Biochemist: The target is a CAP-Gly domain-containing protein from Bilateria.

Target sequence: MGKYNPEEAARREAEKKREEEEEENAVKKIAVNDRCLVSVPGQPVRKGQVMYVGKTEFKPGWWVGIKYDEPMGKNDGTVAGKQYFSCAPKYGGFVKPIHVEVGDFPEDDDLGLDDEL

Starting nanobody: DVQLVESGGGSVQAGGSLRLSCAASGKTFGIGTMGWFRQAPGKEREGVAAGSTTSSGTYYADSVKGRFTVSLDNAENTVYLQMNSLKPEDTALYYCAASRLGLLAALDPDYIDYWGQGTQVTVSS

In silico complex, binder last:
Amino acid sequence: MGKYNPEEAARREAEKKREEEEEENAVKKIAVNDRCLVSVPGQPVRKGQVMYVGKTEFKPGWWVGIKYDEPMGKNDGTVAGKQYFSCAPKYGGFVKPIHVEVGDFPEDDDLGLDDEL
Amino acid sequence: DVQLVESGGGSVQAGGSLRLSCAASGKTFGIGTMGWFRQAPGKEREGVAAGSTTSSGTYYADSVKGRFTVSLDNAENTVYLQMNSLKPEDTALYYCAASRLGLLAALDPDYIDYWGQGTQVTVSS
């Protein structure tokens, strides 16, 4: 089971390259201040505002910092002592760019619930 | 489409001060980092200082820490560089830079989205 297989290594390398290109393409479409939906598998969909796009010290790769409209995050924009953006506690989170859809996603109006008749 | 216009360059004697400014115009929504790079003759362009538009985070090259201060005015889309205790080694063409990315990625010139034309700073001994 530990035998090196050049054909499997080549397939894994091609898949990594494709994933890197997808992540880079997704990052190019995301800008600070964009409204967004965040859809992480196994978690509720949340609306928010993009506050950070880029690299971080806590994990390699591209990351998107989100200020959620509700306290559905993990932080206040600071992770492991480094501030990437600023928001109220529990409103901030970091997600991979593939989970972020930017677009016309206005903050919910509380009156919307009252208009259910 | 963003335009960056620098001003404030010039000639000073060693120990002097200069203040650079750079105004961004156009579609400035979405800029996450603004800052300054410099290029001396025969050398590669290098990051000098940068600030975040969404936090109080800043970056300074080791060679300028304690002497230079970057500041941002988000309402005016303007970044400043206060340069104190200038040395002949600070002589360079200074470029305003802006990126949609956060500070860590924006320290690499390959990740800068917009560049100014540059303003010359000359420090004589």
């Amino acid at each position: 089971m530990g035998k090196y297989n050049p054909e499997e290594a080549a397939r894994r390398e091609a898949e990594k390259k494709r994933e890197e290109e997808e992540e880079e393409n997704a990052v190019k479409k995301i800008a600070v201040n964009d409204r967004c939906l965040v859809s992480v598998p196994g978690q509720p969909v949340r609306k928010g505002q993009v506050m950070y796009v880029g690299k971080t010290e806590f994990k390699p790769g591209w990351w998107v910092g989100i200020k959620y409209d509700e306290p559905m995050g993990k932080n206040d924009g600071t992770v492991a002592g480094k501030q990437y953006f600023s928001c109220a506690p529990k409103y901030g989170g970091f997600v991979k760019p593939i989970h972020v859809e930017v677009g016309d996603f206005p903050e919910d109006d509380d009156l919307g619930l009252d208009d259910e008749l | 489409d963003v335009q960056l216009v620098e001003s404030g360059g010039g000639s000073v004697q060693a120990g002097g001060s200069l203040r650079l400014s750079c105004a961004a115009s156009g579609k400035t929504f979405g800029i996450g980092t603004m800052g300054w790079f410099r290029q001396a003759p025969g050398k590669e362009r290098e990051g000098v200082a940068a600030g975040s538009t969404t936090s109080s985070g800043t970056y300074y090259a080791d060679s300028v820490k304690g002497r230079f201060t970057v500041s941002l005015d988000n309402a005016e889309n303007t970044v400043y560089l206060q340069m104190n205790s200038l040395k002949p080694e600070d002589t360079a063409l200074y470029y305003c830079a802006a990126s949609r990315l956060g500070l860590l990625a924006a320290l690499d010139p390959d990740y800068i989205d917009y560049w100014g034309q540059g303003t010359q700073v000359t420090v004589s001994s």

All structures and binding effects here are model predictions, so experiments might show something different.

Numbering each chain sequentially, how would you categorise I31V/S55V: affinity-enhancing, affinity-reducing or affinity-neutral?

Structural biologist: Binder Ile31 grazes target Val32, while Ser55 rests against target Gln83 and Phe85. The mutant is predicted to be strongly affinity-reducing, with no reliable binding pose. Valine may crowd position 55, but neither mutation is isolated.

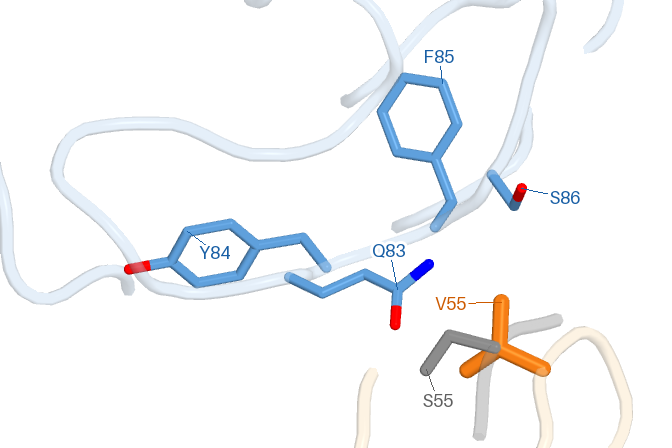
S55V beside target Gln83 and Phe85, with the old side chain gray, the new one orange and target residues blue. Only one of the repeated predictions is pictured each time, with dashes for its possible hydrogen bonds; only those that persist from model to model count as bonds in the text.

Biochemist: Does binding get worse or better with S56N/L101S/G102A?

Structural biologist: Binder Ser56 hydrogen-bonds to target Gln83, Leu101 lies against target Val53 and Trp62, and Gly102 pairs backbones with that valine. Much worse, the predictions say, and no convincing complex forms. Serine may sacrifice hydrophobic packing, or alanine may disturb the backbone pairing.

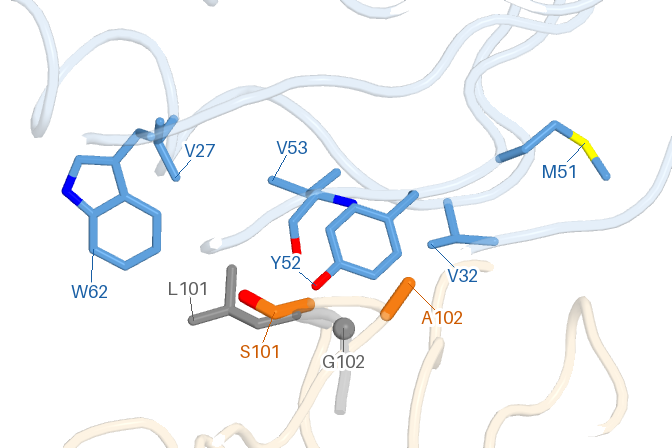
L101S/G102A overlaid on the parent pose, near target Val53 and Trp62.

Biochemist: If we swap in S55T/S56A/R100I, does the binder hold on differently?

Structural biologist: Both serines contact target Gln83, while binder Arg100 bonds to the backbone of target Val27 and leans on Lys28. Yes, it is predicted to lose hold badly, leaving its placement uncertain. Removing two hydrogen-bonding side chains is a plausible cause.

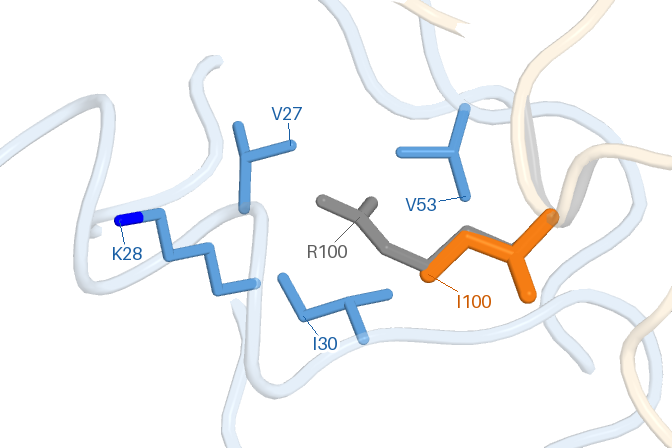
R100I overlaid on the parent pose, near target Val27 and Lys28.

Biochemist: How would you categorise S55R alone?

Structural biologist: Replacing the serine beside target Gln83 and Phe85 is computed to be strongly affinity-reducing. No dependable pose emerges; arginine probably needs more room than this spot offers.

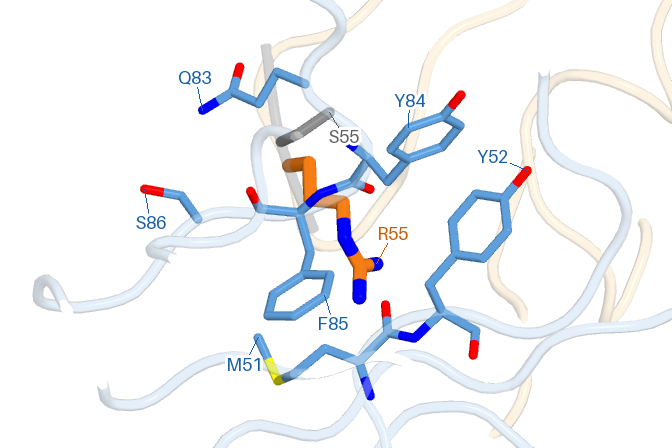
S55R overlaid on the parent pose, near target Gln83 and Phe85.

Biochemist: Is binding worse or better with T53E?

Structural biologist: Binder Thr53 only brushes target Val32. Predicted binding is much worse, without a credible pose. That slight contact explains little, though a charge may be costly beside valine.

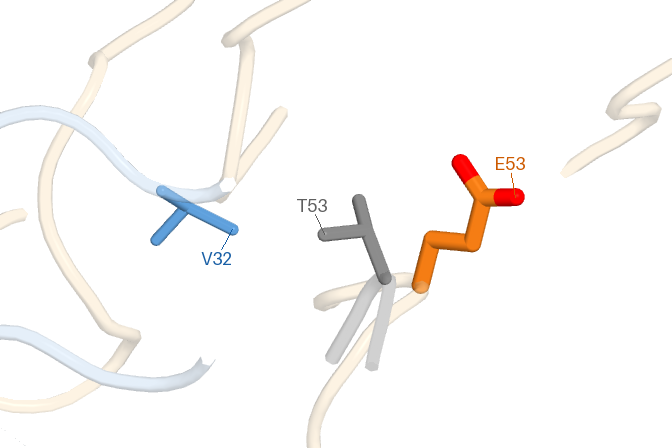
T53E beside target Val32.

Biochemist: Does G30L/T54G/L104P change the binder's hold?

Structural biologist: Binder Gly30 skims target Ala31 through Asn33, Thr54 bonds to the backbones of target Met51 and Ser86, and Leu104 contacts target Lys55, Thr56 and Lys82. Yes, the modelled hold is far weaker, with no settled pose. Losing threonine's anchoring could contribute, but the three effects are inseparable.

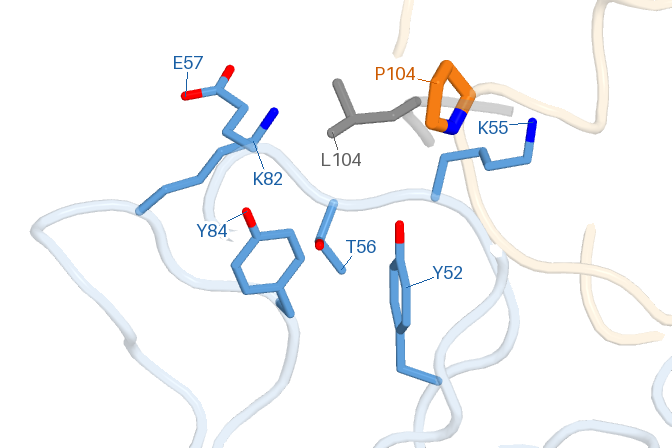
L104P near target Lys55, Thr56 and Lys82.

Biochemist: Which category fits F29Y?

Structural biologist: Binder Phe29, in CDR1, rests on target Asn33. The mutation is predicted to be strongly affinity-enhancing. Tyrosine packs against target Asn33 and Asp34, hydrogen-bonding to both backbones and the aspartate side chain. Its added hydroxyl probably satisfies this polar edge while the ring preserves packing. F29Y enters the parent sequence.

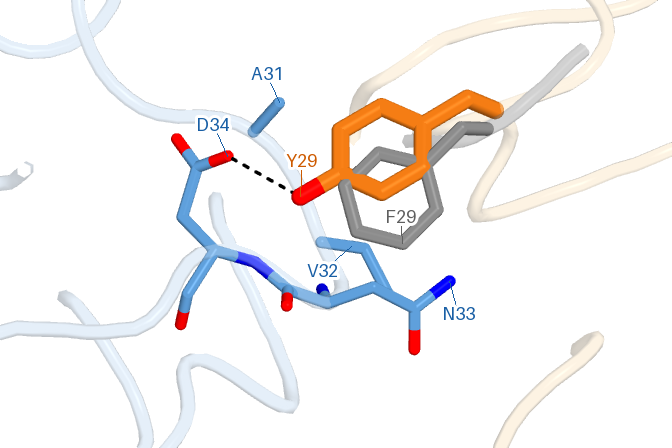
F29Y beside target Asn33 and Asp34.

Biochemist: Against that parent sequence, is G30S/G32K/S56P worse or better?

Structural biologist: Both glycines lightly touch target Val32, and binder Ser56 bonds to target Gln83. Much worse in the predictions, with no trustworthy pose. Proline removes a hydroxyl and constrains the backbone, while replacing the glycines could distort CDR1.

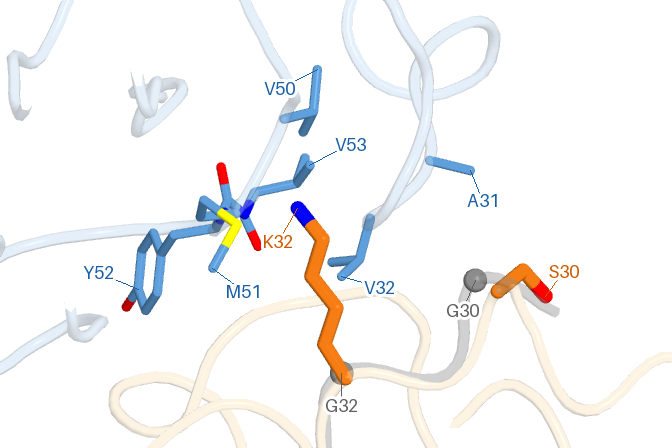
G30S/G32K overlaid on the parent pose, near target Ala31 and Val32.

Biochemist: With S55G/G57R, does it hold on differently?

Structural biologist: Binder Ser55 sits against target Gln83 and Phe85, and Gly57 just reaches that glutamine. Yes, its predicted hold weakens greatly. Arg57 forms a salt bridge with target Glu57 but presses against the positively charged Lys82. In the binder, Gly55 retains little contact, Tyr29 loses its bond to the target Asp34 side chain, and Arg100 gains contacts. These mixed changes don't single out a cause.

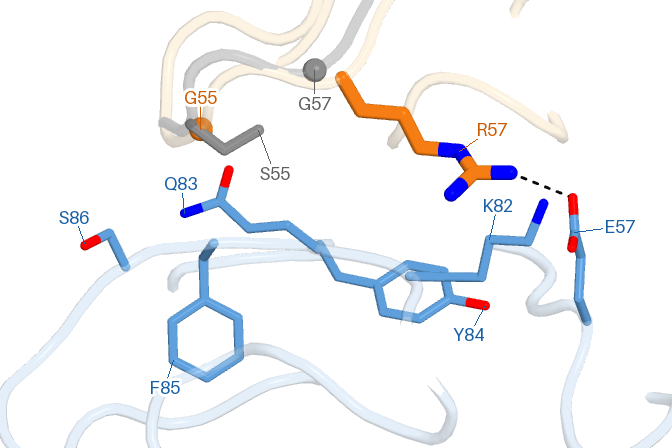
S55G/G57R near target Glu57, Lys82 and Gln83.

Biochemist: How would you categorise R100H?

Structural biologist: In the parent sequence, Arg100 bonds to the backbones of target Val27 and Ile30 and lies along Lys28. Affinity-reducing, by prediction. Histidine merely grazes target Ala31, Val32 and Val53, probably lacking the reach to make arginine's bonds.

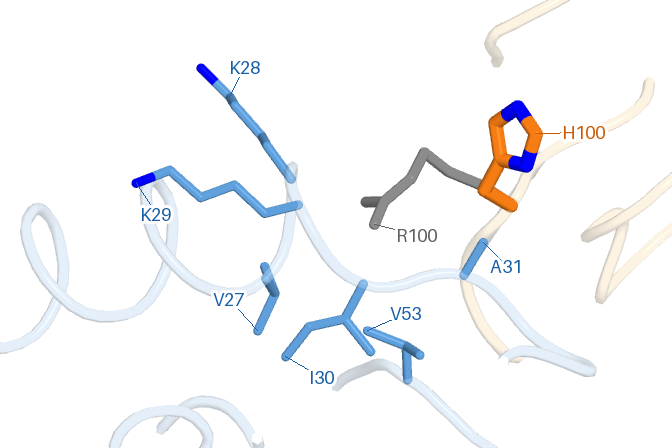
R100H near target Val27, Lys28 and Ile30.

Biochemist: Does binding get worse or better with S52L/G57R/L101Y?

Structural biologist: Binder Ser52 and Gly57 skim target Tyr84 and Gln83 respectively, and Leu101 covers target Val53 and Trp62. Better, the predictions suggest. Leu52 nestles against target Tyr52 and Tyr84, while Tyr101 keeps leucine's partners and adds target Val27. Arg57 forms a salt bridge with target Glu57 and bonds to the Gln83 backbone, though still near Lys82.

Fuller packing against these aromatic and aliphatic surfaces may explain the gain. No mutation earns sole credit, and G57R also appeared in a losing mutant. All three join the parent sequence.

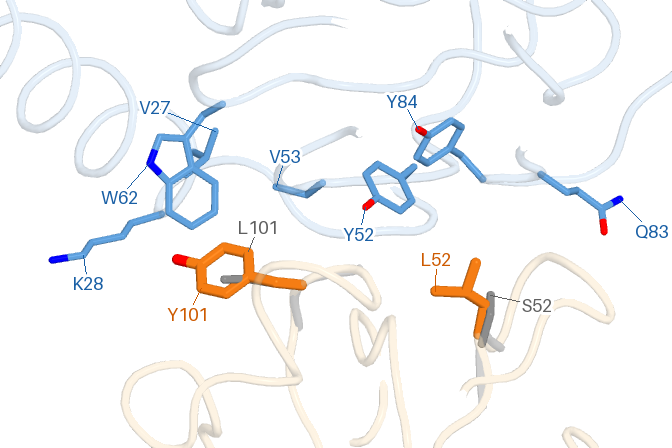
S52L/L101Y near target Val27, Tyr52, Trp62 and Tyr84.

Biochemist: If we swap in L104K, does the hold change?

Structural biologist: Binder Leu104 now lies against target Lys55, Thr56 and Glu57. Yes, it is predicted to lose much of its hold. The pose shifts, and lysine finds no consistent partner. Its charge may be unwelcome near target Lys55 and Lys82.

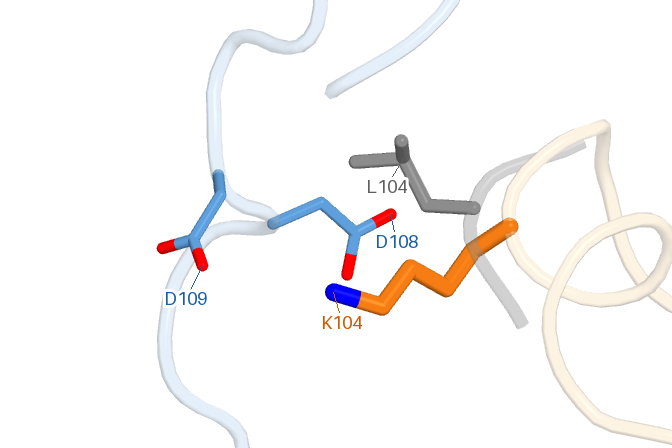
L104K with target Asp108 and Asp109, the parent binder overlaid on the mutant's pose.

Biochemist: Which category fits G30S/R100Y/Y101Q?

Structural biologist: Binder Gly30 brushes target Ala31 through Asn33, Arg100 bonds to the target Lys28 backbone, and Tyr101 spans target Val27, Val53 and Trp62. Strongly affinity-reducing, as modelled, with no clear docking position. CDR3 plausibly loses both a backbone anchor and hydrophobic cover.

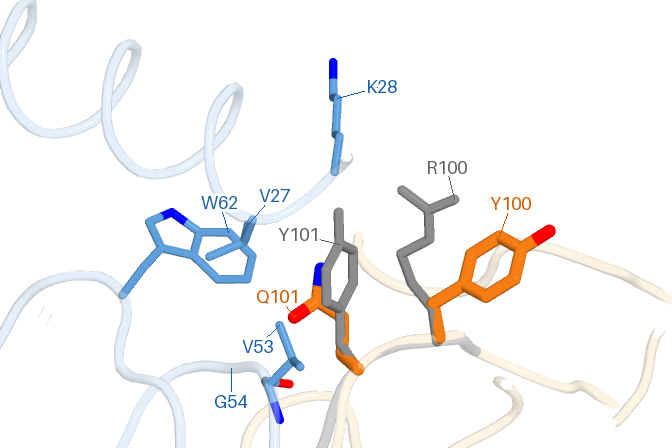
R100Y/Y101Q overlaid on the parent pose, near target Val27, Lys28 and Trp62.

Biochemist: Is T54V/L103V worse or better?

Structural biologist: Binder Thr54 packs against target Met51 and bonds to its backbone and that of Ser86; binder Leu103 hardly reaches target Tyr52. Expected binding is much worse, and the pose is unresolved. Valine has threonine's shape without its hydroxyl, suggesting that the bond to Met51 matters, although L103V may contribute.

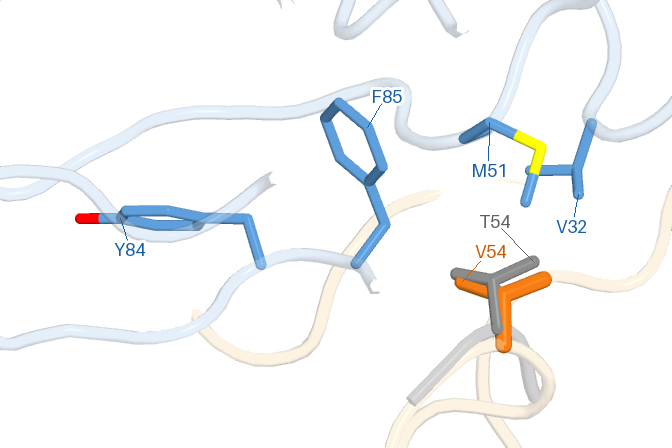
T54V near target Met51 and Phe85.

Biochemist: Does Y29H/A105V hold on any differently?

Structural biologist: Binder Tyr29 engages target Asn33 and Asp34, and Ala105 touches target Trp62. Yes, it is predicted to hold on better. His29 keeps the Asn33 packing and Asp34 side-chain bond, while Val105 reaches target Gly54 and Lys55 as well as Trp62. Binder Gly30 also gains a backbone bond with target Val32, and Thr54 meets target Phe85. Valine may fill spare space and histidine may let CDR1 settle, but their contributions aren't separated. Both enter the parent sequence.

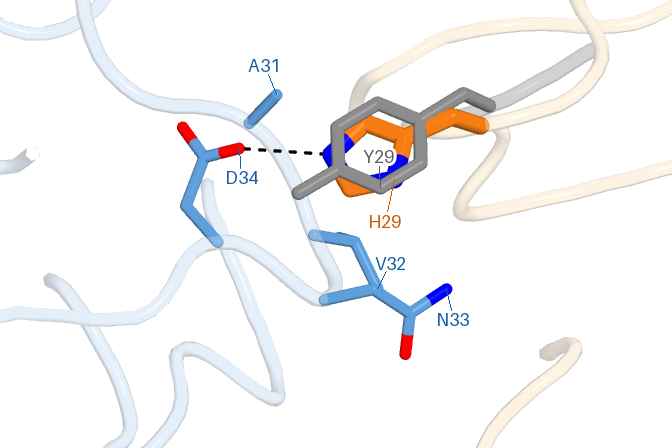
Y29H beside target Asn33 and Asp34.

Biochemist: How would you categorise S55G/L104P?

Structural biologist: Binder Ser55 contacts target Gln83 and Phe85, and Leu104 contacts target Lys55 through Glu57. Roughly affinity-neutral in the predictions, so the parent sequence stays. Glycine makes only glancing contact, proline has no steady partner, and binder Arg57 loses its salt bridge. New backbone bonds from binder Ser56 and Arg57 to target Gln83 may compensate.

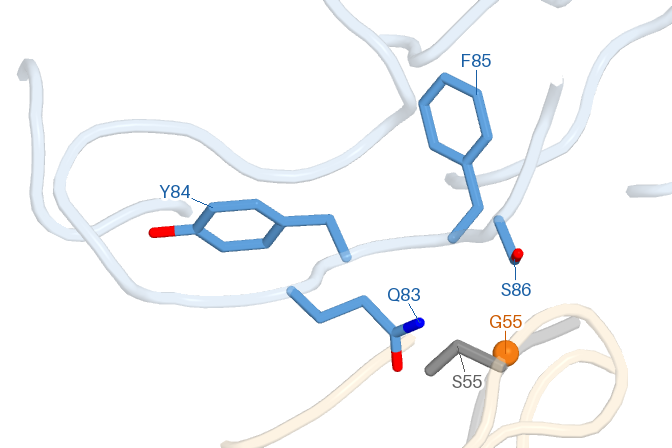
S55G near target Gln83, Phe85 and Ser86.

Biochemist: Which design is best overall?

Structural biologist: The one carrying F29H/S52L/G57R/L101Y/A105V, with a confidently modelled interface and far better predicted binding than the start.

Final sequence: DVQLVESGGGSVQAGGSLRLSCAASGKTHGIGTMGWFRQAPGKEREGVAAGLTTSSRTYYADSVKGRFTVSLDNAENTVYLQMNSLKPEDTALYYCAASRYGLLVALDPDYIDYWGQGTQVTVSS

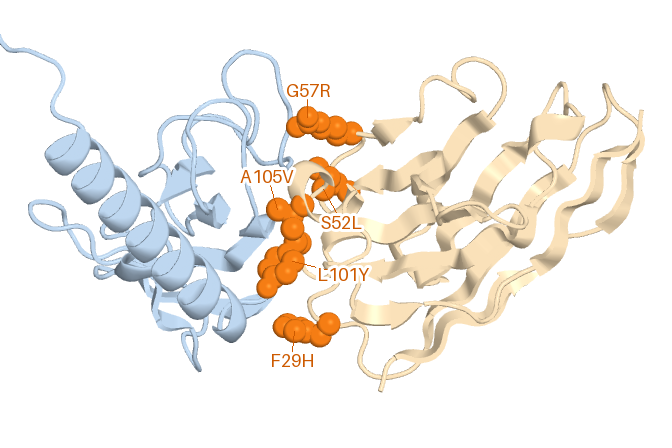
The final complex, with the target pale blue, the binder pale orange and side chains that differ from the start as orange spheres.

Biochemist: What does this target want from a binder?

Structural biologist: The predictions favor hydrogen-bond anchors around hydrophobic packing. The binder's anchors are a polar ring, histidine or tyrosine, at 29 for target Asp34, Thr54 for the target Met51 backbone, Ser56 for target Gln83, and the long Arg100 for the target backbone around Val27. Gly30 and Gly102 pair directly with target backbone.

For packing, they favor leucine at 52 against target Tyr52 and Tyr84, with tyrosine at 101 and valine at 105 around target Trp62. These gains all come from combined mutations, as does Arg57, whose salt bridge does not guarantee improvement.

They disfavor bulk at binder position 55, glutamate at 53, lysine at 104 and replacing Arg100. Glycine at 55 with proline at 104 is tolerated in the final design, but brings no predicted gain.